Shaping a nanobody against an anti-sigma factor antagonist

The target is an anti-sigma factor antagonist family protein from an unclassified Candidatus Sulfopaludibacter, and the sequence here may be just one domain of it. The binding site is a mostly helical surface that mixes hydrophobic, polar and positively charged side chains.

Target sequence: MSNTTITRKDHQAIVQPAGDVVAAQVPELRSALRGAIAEGAREMTLDFSRVRMVDSTGLGLLISAHNSVRKAGGCLSVIHASREILELFQSMRIHQHFSVAGDPAEER

Starting nanobody: QVQLVESGGGLVQPGGSLRLSCAASGFTFSKYFMNWYRQVPGQGLEWVTSIDPDGSTYYADSVKGRFTVSRDNPKSTVSLQMNSLKPEDTGVYYCMADNWDEEDFEHWGQGTQVTVSS

Structure prediction before any mutation:
């Protein structure tokens, strides 16, 4: 039922994956992100409200997206990350490369 | 013609080390992000590590502290030093170059086999 959603406004893009960021979903998500950057998005926000899991292929995609946005002069951030994803990203020191935030309820 | 050629794979005992190399030609290597992926039997394709043009590195949690990626832009090569190898590291290792600014945005090598077995 749900697909990746993209909300574009000038240089901003909010991209909400329809579910987990895992190998099966990577091609669709990559296409969406590349399209937004090509159309001029420079402030890219990934809304992880529907994301419970990020596998290793998904991590690679996120690194590629971060690098591509940064090369274009912009920034990438993640919001609404679950506690498990926040802990994963912190243990890998990914937060040193791009902003990752959870919901206040997930952080208690 | 774009080419990525991996080398250095082989059979190694658990705890051993291997150094993979990927030689690139046919594109402006210094502008591309370089990546290692592996296809582990039964698990599909798994991202292992990336290195950007200025040398910043990224590692999957499963290899962090054991693997080291590096690049030599003048020689158009990327290398992967793999230490403390485990049977779970067995797979075909692919070199991949990406630059999302290009229409032909990613290039893949043909892979090199790494087998970790006693």
């Amino acid at each position: 039922m749900s697909n990746t959603t993209i909300t574009r406004k000038d240089h901003q893009a909010i991209v909400q994956p329809a579910g987990d960021v895992v190998a099966a979903q990577v091609p669709e998500l990559r296409s969406a992100l590349r399209g937004a950057i090509a159309e001029g998005a420079r402030e890219m926000t990934l809304d992880f409200s529907r994301v419970r899991m990020v596998d290793s292929t998904g991590l690679g995609l996120l690194i590629s997206a971060h690098n591509s946005v940064r090369k274009a002069g912009g920034c990438l951030s993640v919001i609404h990350a679950s506690r498990e994803i926040l802990e994963l990203f912190q243990s890998m020191r990914i937060h040193q490369h791009f902003s990752v935030a959870g919901d206040p309820a997930e952080e208690r | 013609q774009v080419q990525l050629v991996e080398s250095g794979g082989g059979l190694v005992q658990p705890g051993g080390s291997l150094r993979l190399s990927c030689a690139a030609s046919g594109f402006t290597f210094s502008k591309y992000f370089m990546n290692w992926y592996r296809q582990v039997p039964g698990q599909g394709l798994e991202w292992v590590t990336s290195i950007d043009p200025d040398g910043s590195t990224y590692y999957a949690d499963s290899v962090k502290g054991r693997f080291t990626v590096s690049r030599d832009n003048p020689k158009s090569t990327v290398s992967l030093q793999m230490n403390s190898l485990k049977p779970e590291d067995t797979g075909v290792y692919y070199c991949m170059a990406d630059n999302w600014d290009e229409e032909d945005f990613e290039h893949w090598g043909q892979g090199t086999q790494v087998t970790v077995s006693s």

Residues are numbered sequentially along each chain, without an antibody numbering scheme. All the structures and binding effects here are computed, and none has been measured.

At the start, the nanobody's CDR3 loop sets W100 against a broad patch of the target and F105 against its R30 and R34. Framework residue W47 covers the target's L59, G60, I63 and M92, while CDR1 and CDR2 meet its N67, R70 and K71. In each step, a script edits the best design so far, which we call the parent. Edited positions always belong to the binder.

If we introduce F105D and E106R together, what we see is much looser predicted binding. In the parent, F105 rests against the target's R30 and R34, and E106 grazes R30. The variant has no reliable modelled pose, so we cannot trace its contacts or divide the blame. The parent stays.

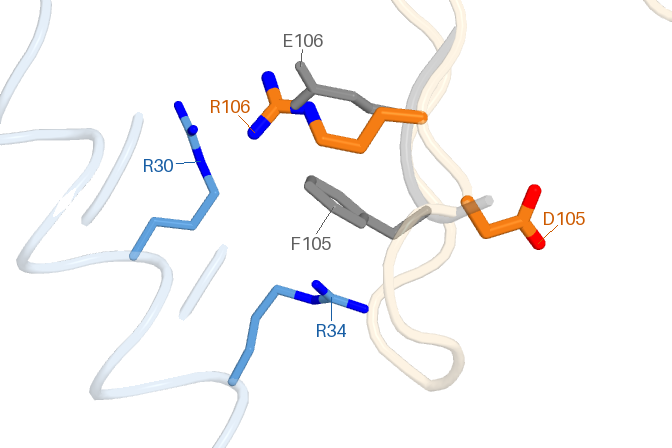
F105D and E106R laid onto the parent's pose by the target's R30 and R34, with old side chains gray, new ones orange and target residues blue. The close-ups each come from a single predicted structure, whose polar contacts are dashed; the text counts only contacts that most of the models share.

Here's the takeaway for S56E with Y58I: predicted binding improves. Binder position 56 makes no lasting contact before or after. I58 keeps the tyrosine's packing against the target's I63 and H97 but gives up its contacts with H66 and N67, and the binder's K64 loses a hydrogen bond to the target's S91 backbone. These contacts don't explain the gain, and neither edit can claim it alone. Both carry forward.

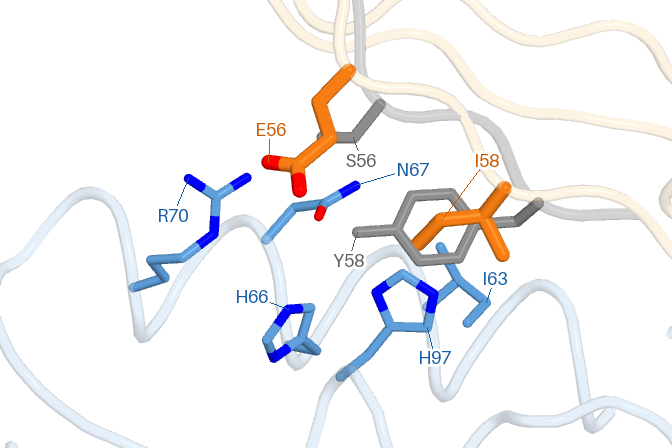
S56E and Y58I with the target's I63, H66, N67, R70 and H97.

N99R is worth a look, because it is predicted to impair binding. The parent's N99 hydrogen-bonds to the target's K71, while the variant cannot be placed with confidence. A long, positive side chain is plausibly a poor neighbor for that lysine. N99 stays.

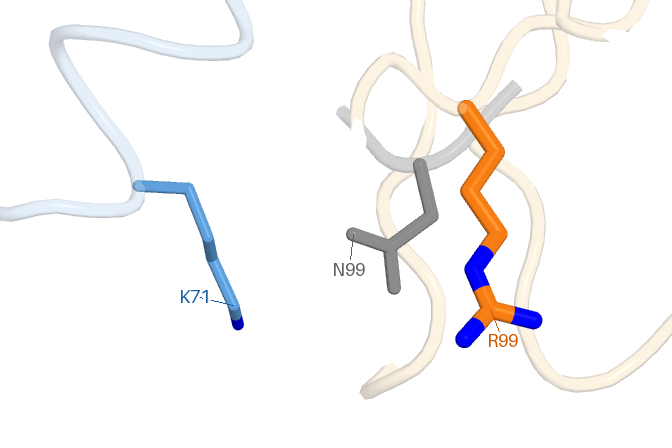
N99R beside the target's K71.

In the F105E variant, predicted recognition of the target is far poorer. The ring that lay against the target's R30 and R34 is gone, and no dependable pose emerges. An acid might seem a natural partner for arginines, but it apparently cannot replace that flat, hydrophobic surface. We keep F105.

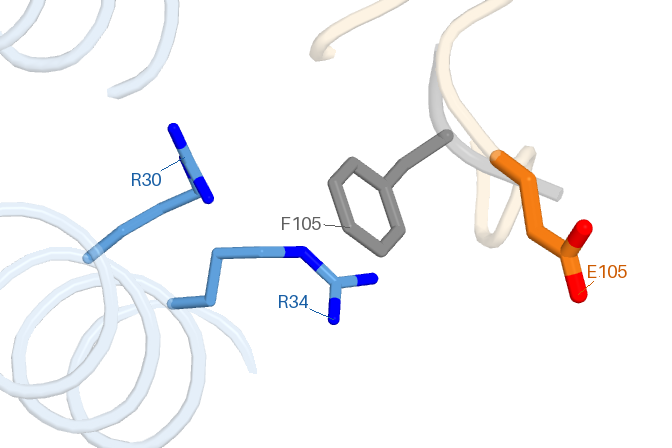
F105E laid onto the parent's pose, next to the target's R30 and R34.

Due to D98E, the modelled interaction is reinforced. In this parent, D98 only brushes the target's S64, whereas E98 forms a hydrogen bond with it. The extra methylene probably brings the same charged group within comfortable reach. E98 joins the parent.

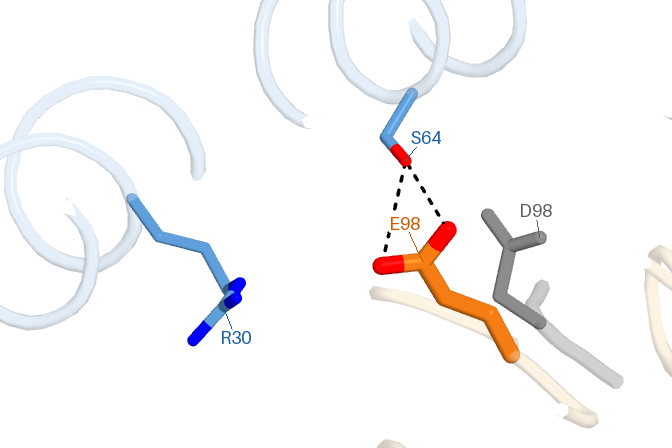
D98E with the target's R30 and S64.

If we introduce F105W, we can expect looser binding. Tryptophan lies against the target's R30 and R34 just as phenylalanine does, so the contacts don't explain the loss. The larger ring may simply fit less well, and the edit is dropped.

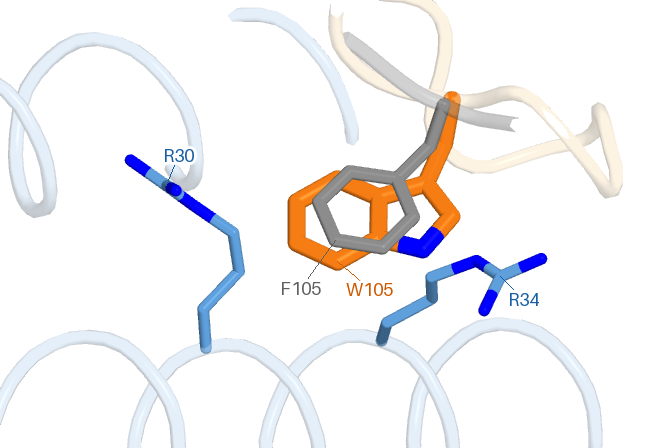
F105W against the target's R30 and R34.

The takeaway for E106Q is that predicted binding deteriorates. E106 forms a salt bridge with the target's R30 in this parent, while neutral Q106 hydrogen-bonds to the target's T57 backbone and the pose shifts. Contacts rearrange: the binder's W47 leaves the target's I63 and gains H97, and its W100 loses R30. The charge may help hold the original orientation, so E106 stays.

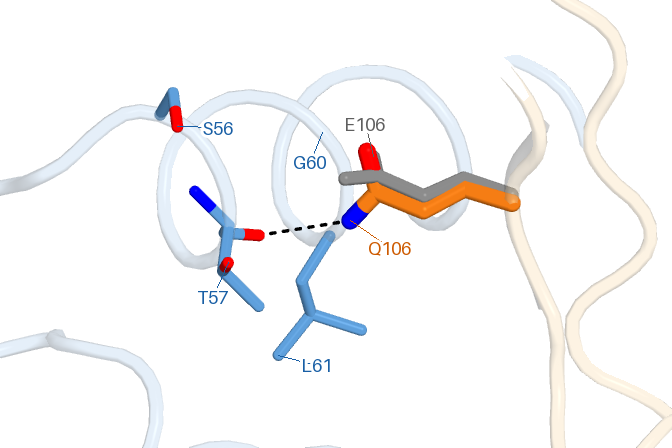
E106Q with the old binder laid onto the new pose, near the target's S56, T57, G60 and L61.

Y59F doesn't appreciably move predicted binding to the target. The tyrosine skims the target's H97, and the phenylalanine skims its M92. The hydroxyl seems to matter little at this fringe position, and the parent is unchanged.

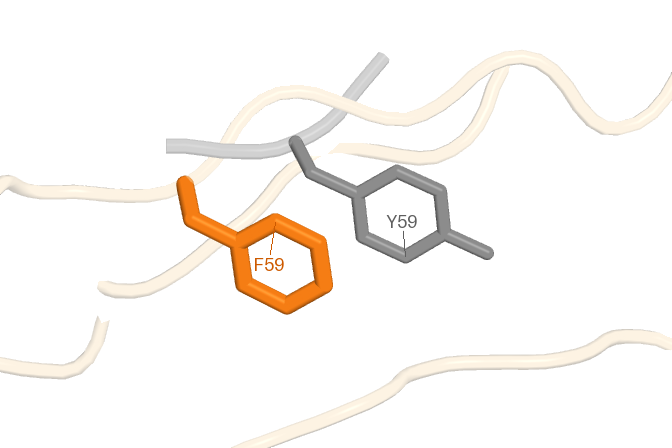
Y59F, with no target residue close enough to be drawn.

In the S50L variant, computed recognition of the target is much poorer. The small serine sits at the edge of contact with the target's I63 and N67, while leucine presses against N67. The added bulk probably crowds a polar spot, a reminder that more contact need not help. S50 stays.

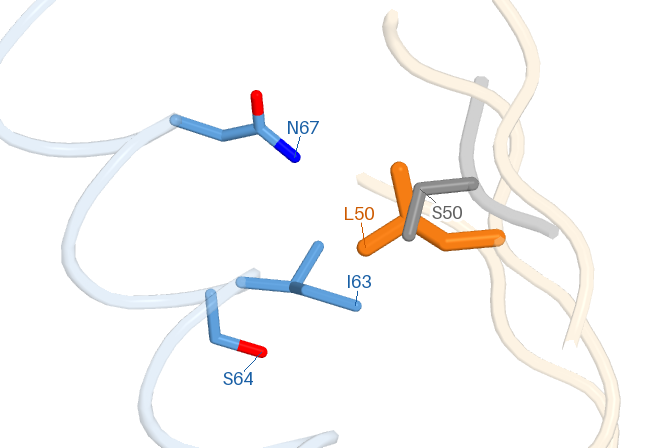
S50L with the target's I63, S64 and N67.

Due to F105Q, the predicted interaction is badly undermined. Glutamine still lies against the target's R34 but loses R30. A flexible, polar chain apparently cannot cover both arginines as the ring does, so we discard the edit.

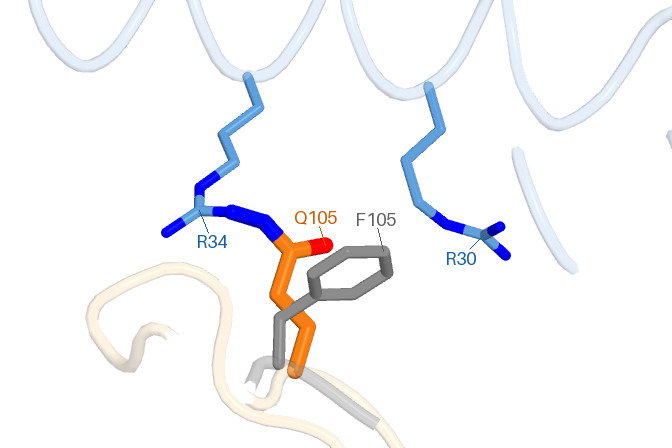
F105Q beside the target's R30 and R34.

If we introduce S50R and F105L together, predicted binding is far looser. The parent's light contact from S50 to the target's I63 and N67, and its ring against R30 and R34, give way to a complex too uncertain to read. Crowding at position 50 would fit the earlier leucine result, but either edit could be responsible. Neither is kept.

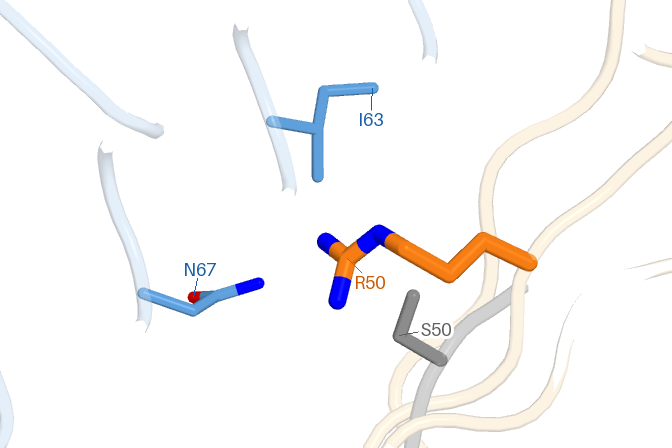
S50R with the target's I63 and N67.

Here's the takeaway for F33Q: predicted binding improves. Phenylalanine only leans on the target's N67, whereas glutamine keeps that contact and adds a hydrogen bond. An amide likely suits this polar partner better than a ring does. The binder's W47 also regains a backbone hydrogen bond to the target's S56, and Q33 carries forward.

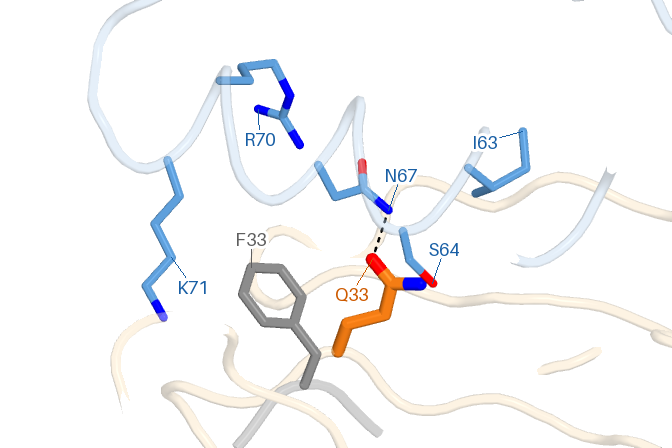
F33Q with the target's I63, S64, N67, R70 and K71.

Q33F paired with D52S impairs predicted binding. Restoring phenylalanine removes the hydrogen bond to the target's N67, and S52 has no lasting contact to replace the aspartate's salt bridge with the target's R70. Reversing the previous gain probably accounts for some of the loss, leaving the serine's share unclear. The parent stays.

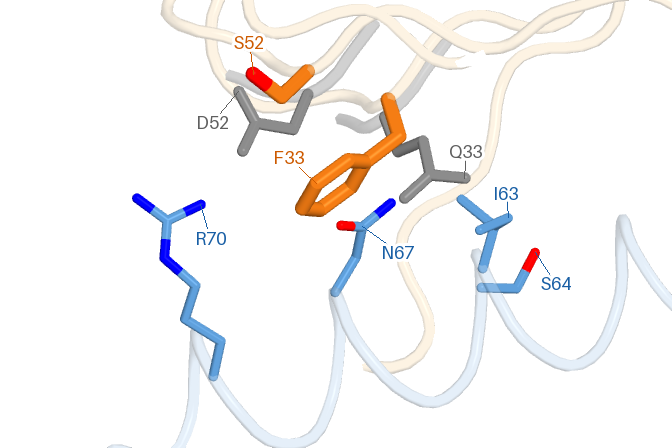
Q33F and D52S with the target's I63, S64, N67 and R70.

In the D52N variant, predicted recognition of the target is better. The salt bridge to the target's R70 goes, and asparagine instead nestles against the target's N67 and hydrogen-bonds to it. The binder's E56 also gains a hydrogen bond and packing with the target's H97. With the binder's D54 available to pair with R70, an amide may be more useful here than another acid. N52 is kept.

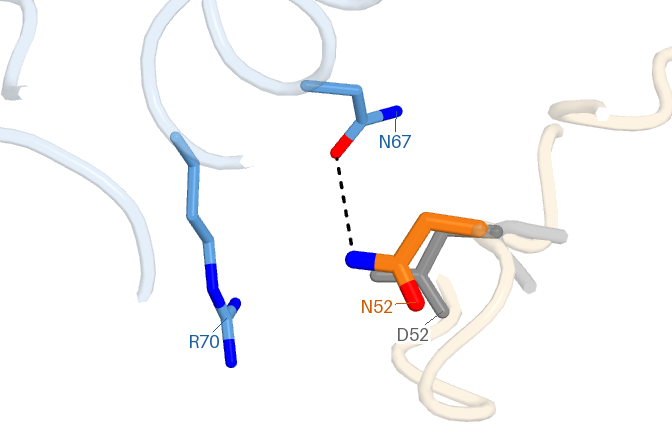
D52N with the target's N67 and R70.

Due to E56S, the modelled interaction is severely undermined. By now the binder's E56 hydrogen-bonds to the target's H66 and H97 and forms a salt bridge with R70, while serine hardly reaches R70. This reversal isolates a glutamate that made no steady contact on arrival, and suggests that its length and charge matter in the current design. E56 stays.

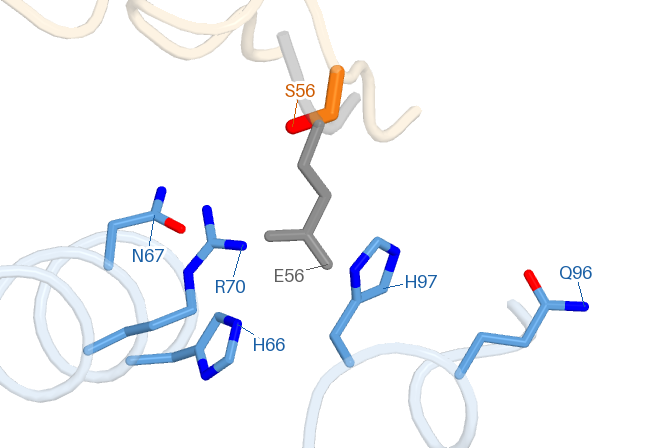
E56S with the target's H66, N67, R70, Q96 and H97.

If we introduce F105L alone, what we see is looser predicted binding. Leucine still contacts the target's R30 and R34, which may be why it costs less than the polar replacements did. It lacks a flat aromatic face to lay against the arginines, though, and F105 remains.

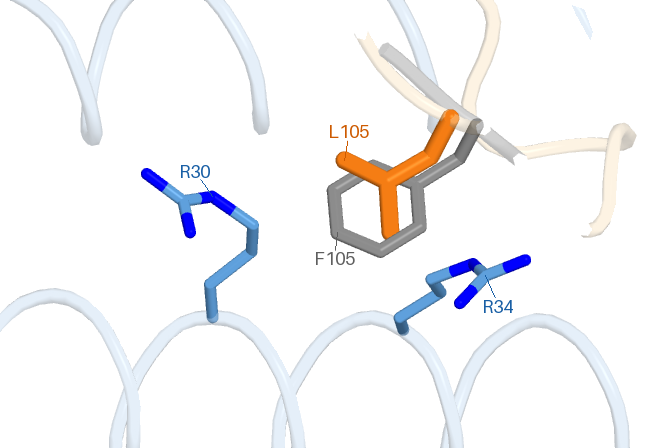
F105L against the target's R30 and R34.

For N52T, the takeaway is that computed binding deteriorates. Threonine still touches the target's N67 but loses the hydrogen bond. That supports the idea that the amide's bond matters beyond contact alone, and we keep N52.

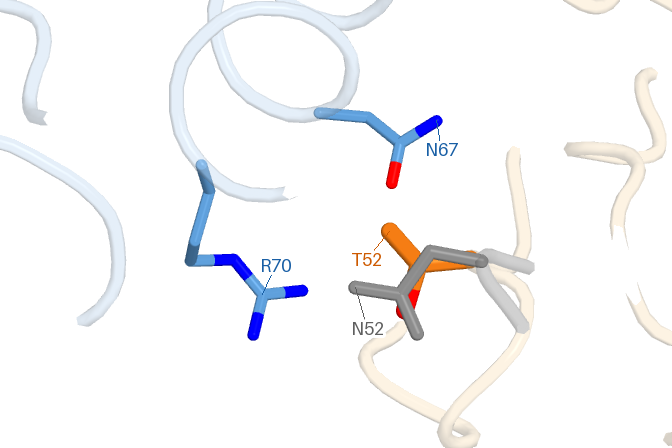
N52T with the target's N67 and R70.

P53D is worth a look, because it improves predicted binding. Proline has no persistent contact, while aspartate forms a salt bridge with the target's R70 and rests against its K71. The binder's E56 loses its bridge to R70, and its D101 loses one to K71. An acid placed by both positive side chains seems to outweigh those losses, and D53 joins the parent.

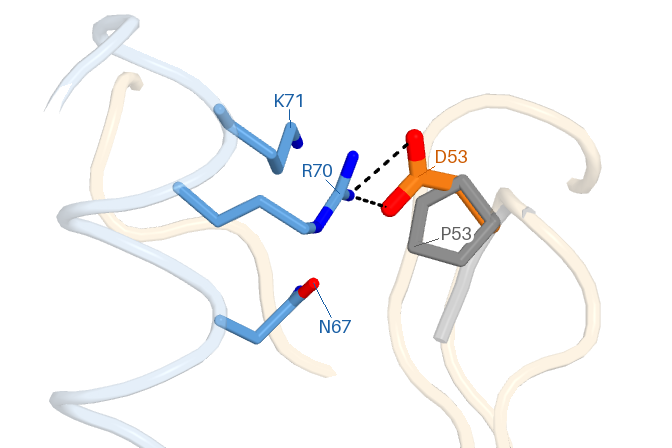
P53D with the target's N67, R70 and K71.

In the D54Y variant, predicted recognition of the target is about the same. Tyrosine trades a salt bridge with the target's R70 for packing against it. Nearby, the binder's D53 gains a hydrogen bond to the target's N67, while its Q33 loses packing there. The changes appear to balance, so D54 stays.

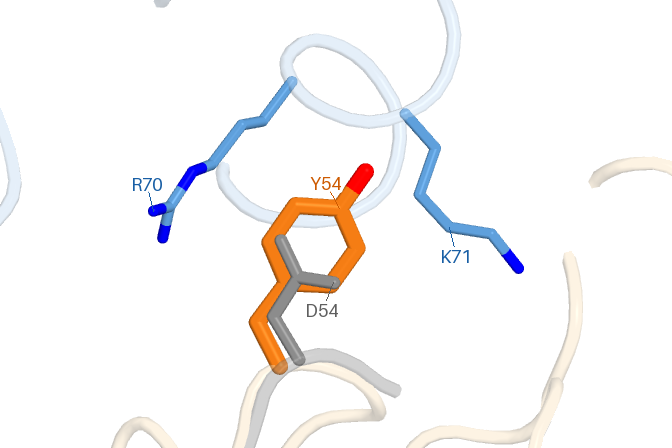
D54Y with the target's R70 and K71.

The best design overall carries F33Q, D52N, P53D, S56E, Y58I and D98E. It is predicted to bind far better than the start, and its interface is modelled with confidence.

Final nanobody: QVQLVESGGGLVQPGGSLRLSCAASGFTFSKYQMNWYRQVPGQGLEWVTSINDDGETIYADSVKGRFTVSRDNPKSTVSLQMNSLKPEDTGVYYCMAENWDEEDFEHWGQGTQVTVSS

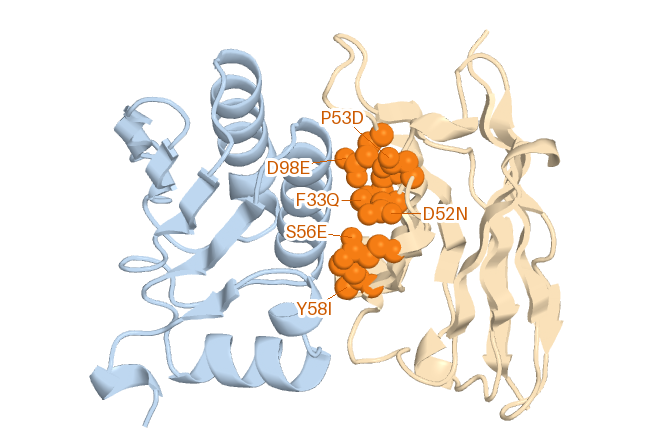
The final complex, with the target pale blue, the binder pale orange and side chains that differ from the start as orange spheres.

So what does this target want? The predictions favor a hydrophobic foundation with well-placed polar groups around it. The binder's W47 and W100 provide broad packing, though neither was edited, and I58 sits against the target's I63 and H97. Against the target's R30 and R34, phenylalanine at binder position 105 beats every replacement tried.

Around that foundation, the predictions favor amides at binder positions 33 and 52 for the target's N67, and asparagine at 99 for its K71. Acids do well at 53 for the target's R70, at 56 for its H66 and H97, and at 98 for its S64, where the longer glutamate is preferred. Binder positions 54 and 59 each tolerate the swap tried. The things to avoid, by these predictions, are bulk at 50, arginine at 99, neutralizing E106 and, especially, a polar or acidic side chain at 105.